Side-chain replacements in a minibinder against a STAS domain-containing protein

The target is a STAS domain-containing protein from unclassified Spirochaetota.

Target sequence: MDKYRYISAVEIKRKGDVVIISLPKYFYIGNIAEIEGAWDKIINNEASVIGFDCDKLEFIDSSAIGTLVKFFNSSVKNNVGMYVFGLRSELQKIFDTTKINRVMSVISKEEFEERFLQ

Starting binder: MSKRERFRERIREIRDENREIIRENEPVGVLVGLFRGLLDNEDPDEALIEVLQEIVKEQAEESEDSAEKEVLRALRREIEELLE

All structures and binding outcomes described here are computational predictions, and none has been measured.

The first mutant, Gly37→Asn/Asp45→Lys/Leu48→Thr, underperforms the starting binder in silico. Originally, Gly37 in helix 3 lies near target Gly66, the backbone of loop residue Asp45 hydrogen-bonds to target Asn73, and Leu48 in helix 4 rests on target Val103. The mutant cannot be placed reliably on the target, so its contacts and the replacement responsible are unknown.

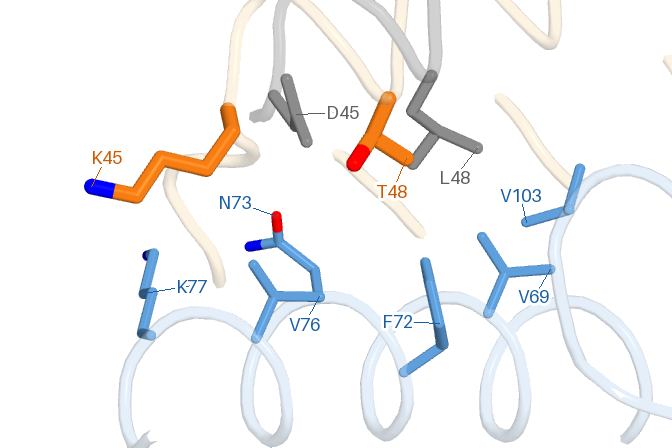
Asp45→Lys/Leu48→Thr near target Asn73 and Val103, with old side chains gray, new ones orange and target residues blue. These views use one predicted model apiece and draw its polar contacts as dashes; some don't hold up in repeat predictions, and the text doesn't count them.

Leu34→Asn/Leu38→Pro also underperforms, again without a dependable binding mode. Leu34 had covered the target's hydrophobic Ile65, Val69 and Ile100, while Leu38 grazed Val69. A polar amide may suit that patch poorly, and proline may distort helix 3.

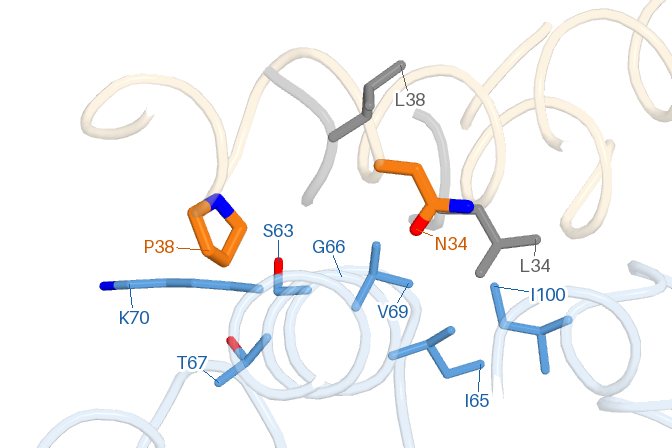
Leu34→Asn/Leu38→Pro near target Ile65, Val69 and Ile100.

Pro44→Ile/Leu48→Ile outperforms the starting binder in silico and becomes the best design so far. In the loop, Ile44 lies against target Lys70 and Asn73, where proline only brushed Asn73. Ile48 trades target Val103 for Phe72 and Asn73. Binder Leu38 gains contact with target Val69, although Leu34 loses it and Ile65. Closer packing around Asn73 plausibly explains the gain.

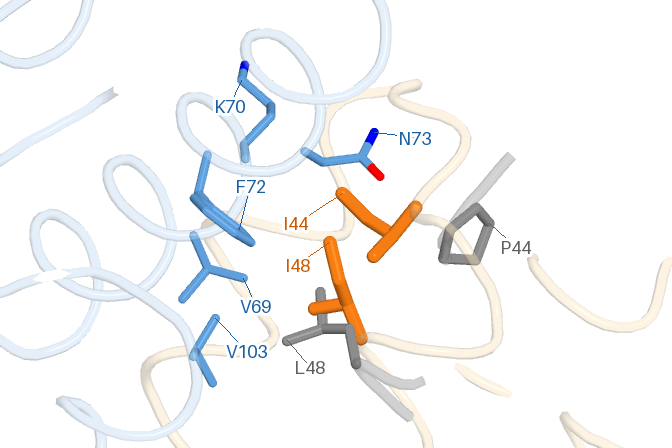
Pro44→Ile/Leu48→Ile with target Lys70, Phe72, Asn73 and Val103.

With Glu42→Arg/Asp45→Tyr, the design underperforms by a wide margin and has no credible placement. Loop residue Glu42 had only skimmed target Lys70 and Asn73, and Asp45 bonded to Asn73 through its backbone. Removing two acids and adding arginine near a target lysine may be unfavorable, as may the bulk of tyrosine.

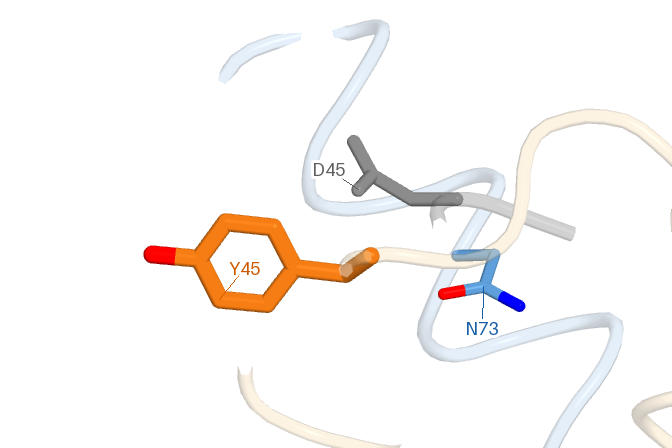
Asp45→Tyr beside target Asn73.

Leu34→Ser/Asp40→Gln/Asn41→Glu greatly outperforms the best design so far, and all three replacements are carried forward. Leu34 had become marginal to the interface, whereas the small serine fits against target Val69. Positions 40 and 41, previously without stable contacts, now both lie along target Lys70, with Gln40 hydrogen-bonding to it and Glu41 to Asn73. The longer side chains probably reach partners that the shorter ones missed, although the credit cannot be divided.

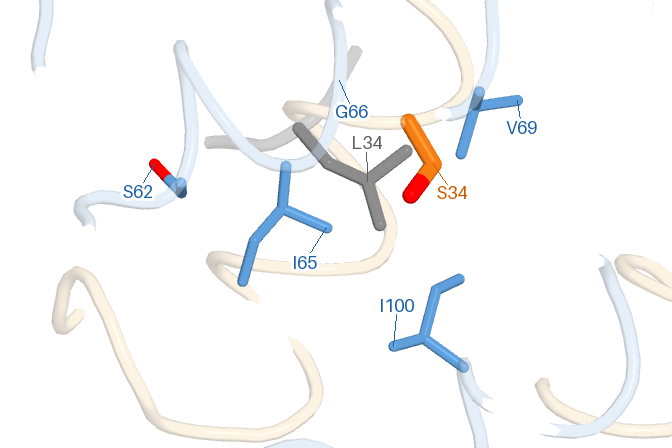
Leu34→Ser with target Ile65, Val69 and Ile100.

Glu41→Asp/Asp45→Leu/Glu58→Lys underperforms severely, leaving no trustworthy model of the complex. It shortens the side chain that engaged target Lys70 and Asn73, puts a hydrophobic group in the loop, and reverses a helix 4 charge that paired with target Lys99 and Arg102. Any of these could contribute.

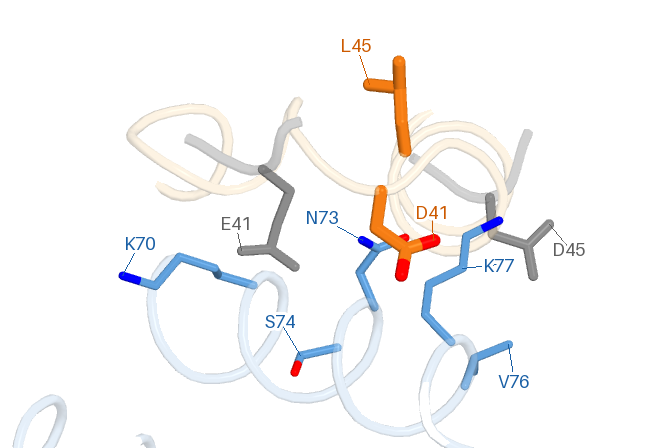
Glu41→Asp/Asp45→Leu, laid onto the earlier design's pose, near target Lys70, Asn73 and Lys77.

The loop mutant Glu41→Phe/Asp43→Asn underperforms in silico. Phe41 still touches target Lys70 but cannot hydrogen-bond to Asn73. Asn43 keeps its backbone bond to Asn73 but gives up the salt bridge to target Lys77. This lysine-rich edge appears to prefer acidic partners.

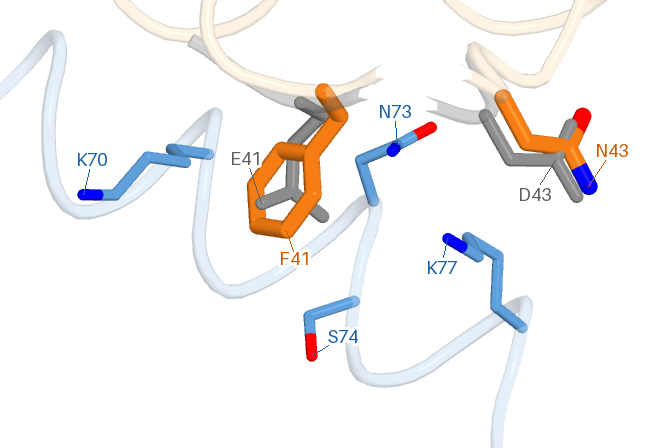
Glu41→Phe/Asp43→Asn with target Lys70, Asn73 and Lys77.

Glu24→Lys/Glu62→Lys performs about as well as the best design so far and is not kept. Glu24 in helix 2 had hydrogen-bonded to target Ser62 while sitting near the like-charged Asp61, and binder Glu62 in helix 4 had paired with target Lys99. Neither lysine finds a lasting partner, which suggests that these peripheral interactions matter little on balance.

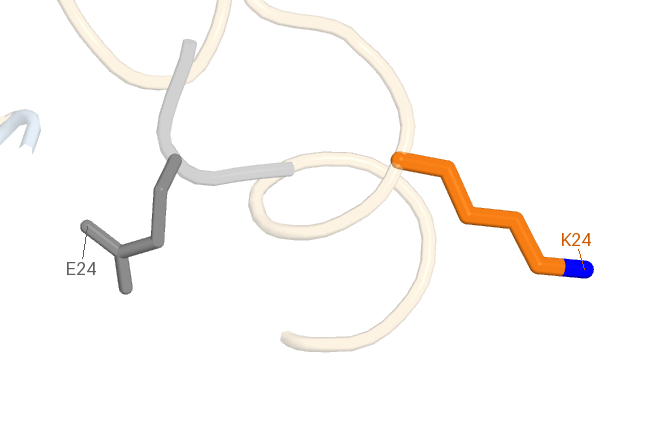
Glu24→Lys, with the old binder laid onto the new pose and no target residue close enough to draw.

For Pro27→Ser/Ser34→Asn/Glu41→Asp, the result is marked underperformance and an unresolved binding mode. Pro27 in helix 3 had only skirted target Thr97 and Thr98, whereas Ser34 and Glu41 held Val69, Lys70 and Asn73. Asn34 and Asp41 have each now appeared in two losing mutants, though never alone.

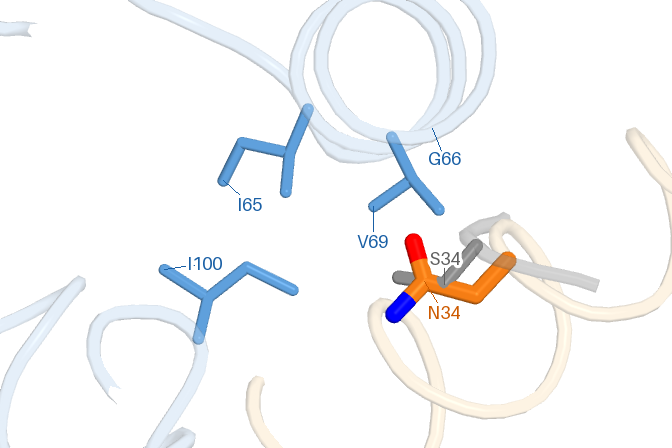
Ser34→Asn near target Ile65, Val69 and Ile100.

Gly33→Ala/Ile44→Leu/Asp45→Ser leaves performance essentially unchanged and is set aside. In helix 3, Ala33 turns a glancing contact with target Ser62 into packing, while binder Glu24 loses its bonds to that serine. Leu44 is as marginal as Ile44 had become, and Ser45 preserves the backbone bond to target Asn73. Position 45 thus seems able to do without its charge, at least when the side chain stays small and polar.

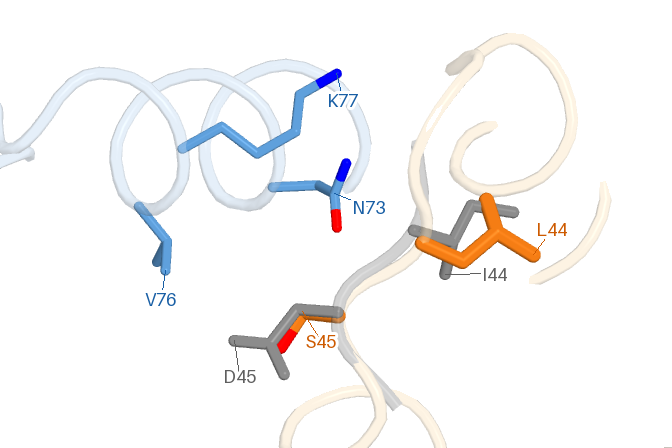
Ile44→Leu/Asp45→Ser with target Asn73, Val76 and Lys77.

Glu24→His/Ser34→Leu/Gln40→His underperforms heavily in silico. Neither histidine engages the target, so the bonds to its Ser62 and Lys70 disappear. Leu34 meets target Ile100 instead of Val69, and binder Val30 loses Ile100. Since lysine was tolerated at position 24, crowding at 34 and the lost Gln40 bond are likelier causes.

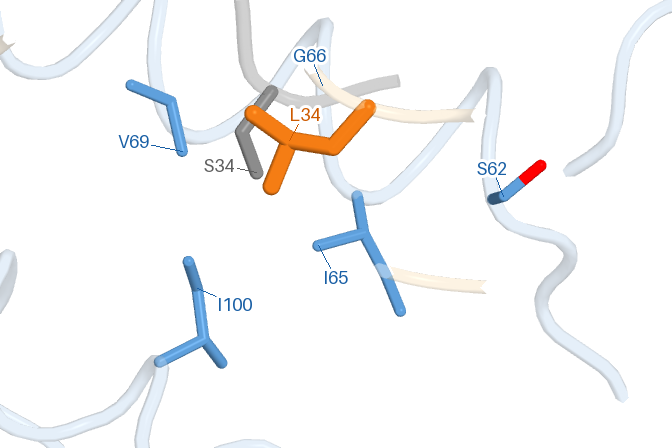
Ser34→Leu with target Ile65, Val69 and Ile100.

Glu24→Phe/Glu26→Ser/Ile48→His likewise underperforms by far. The binder shifts, and Phe24 exchanges the bonds to target Ser62 for a patch including target Tyr26, Tyr28 and Phe59. Ser26, like the glutamate before it, hardly touches the target. His48 leaves target Phe72 and Asn73 for Val103, and Ser34 loses Val69. The new aromatic contacts apparently cannot compensate for disturbing the central ones.

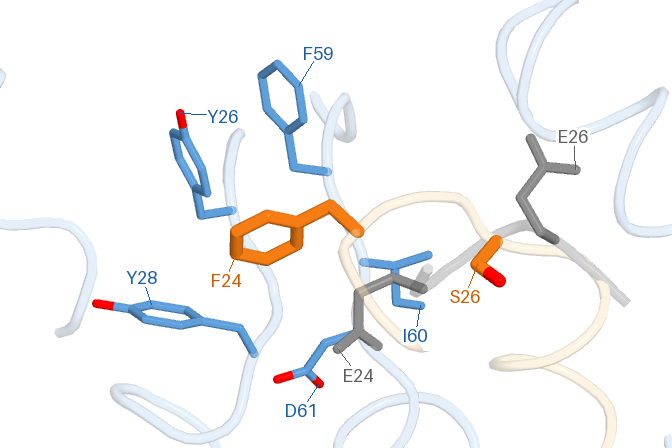
Glu24→Phe/Glu26→Ser, with the old binder laid onto the new pose, near target Tyr26, Tyr28 and Phe59.

Glu24→Leu/Leu38→Met/Glu41→Asp underperforms the best design so far. Leu24 drops the bonds to target Ser62, while Met38 retains leucine's contacts with target Val69 and Asn73. Asp41 still bonds to Asn73 but leaves target Lys70 and pairs with Lys77, which binder Asp43 no longer bridges. Glutamate's extra methylene may be needed to span Lys70 and Asn73.

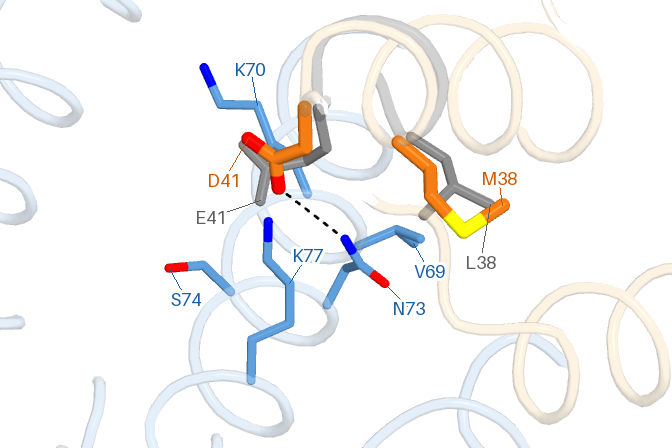
Leu38→Met/Glu41→Asp with target Val69, Lys70, Asn73 and Lys77.

Asp43→Glu/Glu58→Lys makes no appreciable difference in silico and is not adopted. Glu43 keeps the backbone bond to target Asn73 but loses Lys77, and Lys58 merely rests against target Lys99 instead of pairing with it and Arg102. These salt bridges look dispensable, pointing to positions 41 and 45 in the earlier losses involving Asn43 or Lys58.

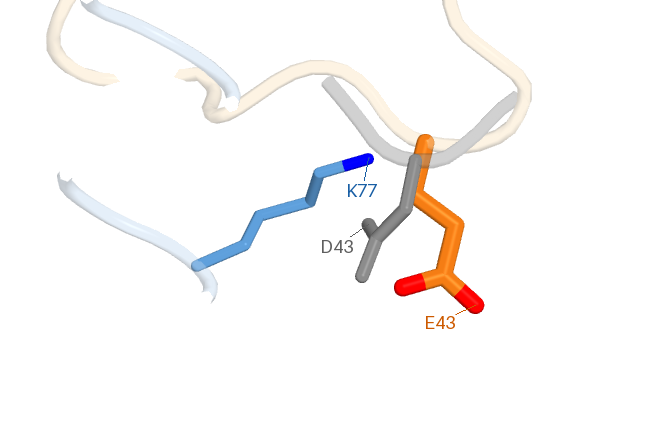
Asp43→Glu beside target Lys77.

The mutant Gln40→Leu/Glu58→Lys/Glu62→Asp underperforms. Leu40 still lies on target Lys70 but cannot hydrogen-bond to it, and binder positions 58 and 62 lose their salt bridges. Because each of those two tolerated lysine earlier, the missing Gln40 bond is a reasonable suspect, though a combined effect remains possible.

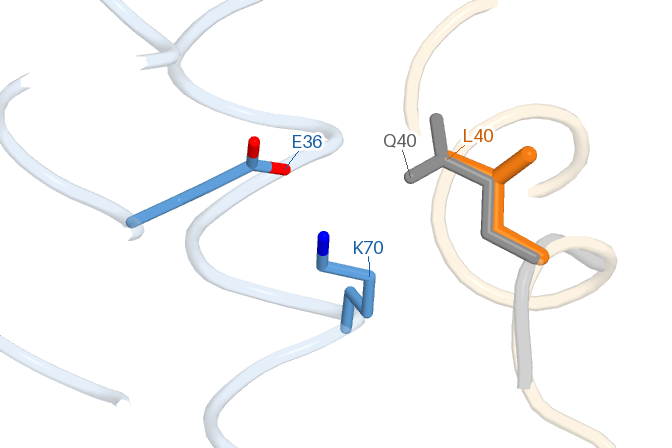
Gln40→Leu with target Glu36 and Lys70.

Ile22→Val/Gly37→Ala/Val56→Ala outperforms the best design so far and takes its place. Ala37 settles against target Gly66 and Lys70, which glycine scarcely reached. Val22 in helix 2 comes just within reach of target Ser62, and position 56 in helix 4 remains out of contact. Binder Glu26 and Val30 gain target Ile94 and Ser62 respectively, while Glu24 releases Ser62. The alanine at 37 may fill a small gap and steady helix 3, but it is not tested alone.

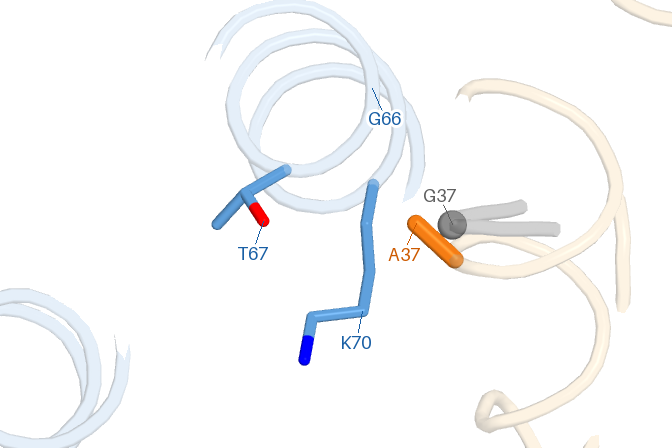
Gly37→Ala with target Gly66, Thr67 and Lys70.

Glu58→Ser/Glu62→Ala performs on a par with that design and is not retained. Ser58 touches target Lys99 and Ala62 makes no stable contact, so the salt bridges to Lys99 and Arg102 vanish at no evident cost. Such exposed ion pairs probably gain little over solvation by water.

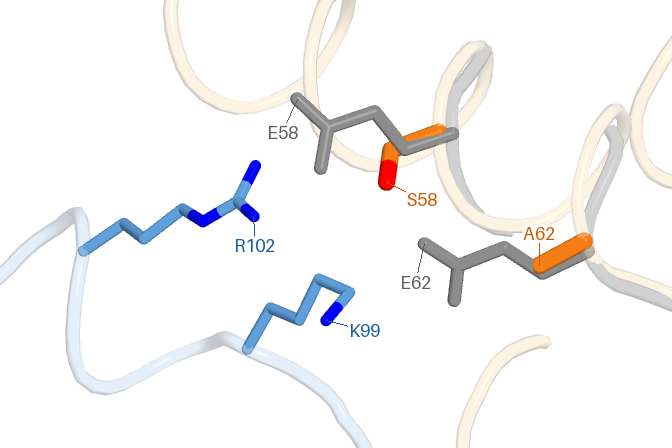
Glu58→Ser/Glu62→Ala with target Lys99 and Arg102.

The best design overall carries Ile22→Val/Leu34→Ser/Gly37→Ala/Asp40→Gln/Asn41→Glu/Pro44→Ile/Leu48→Ile/Val56→Ala. It far outperforms the starting binder in silico, and its interface is predicted with confidence.

Final binder: MSKRERFRERIREIRDENREIVRENEPVGVLVGSFRALLQEEDIDEAIIEVLQEIAKEQAEESEDSAEKEVLRALRREIEELLE

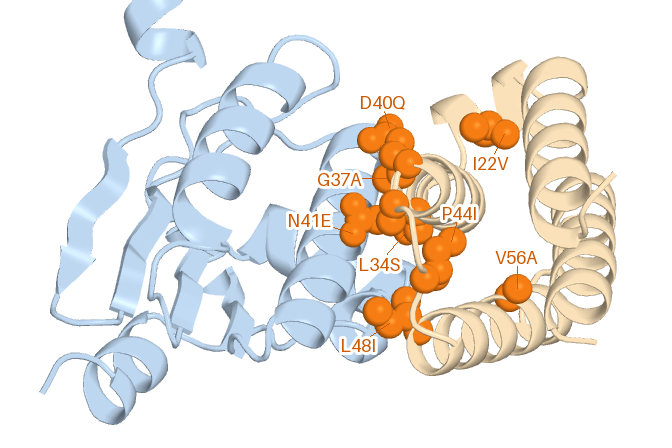
The final complex, with the target pale blue, the binder pale orange and side chains that differ from the start as orange spheres.

The predictions favor a binder that fits closely along the target helix bearing Gly66, Val69, Lys70, Phe72 and Asn73. That means small side chains at binder positions 34 and 37 (serine and alanine), aliphatic ones at 38 and 48 (leucine and isoleucine), and long polar ones at 40 and 41 (glutamine and glutamate) to hydrogen-bond with target Lys70 and Asn73. The loop backbone at 43 and 45 also holds Asn73, with aspartate or serine acceptable at 45. Binder Val30, Val51 and Leu52, never varied, cover the neighboring surface around target Ile65, Ile100 and Val103. The acids at binder positions 24, 58 and 62 appear individually dispensable.

With the caveat that replacements always came in groups, the predictions disfavor asparagine or a return to leucine at 34, proline at 38, histidine or leucine at 40, aspartate or phenylalanine at 41, larger side chains at 45, and threonine or histidine at 48.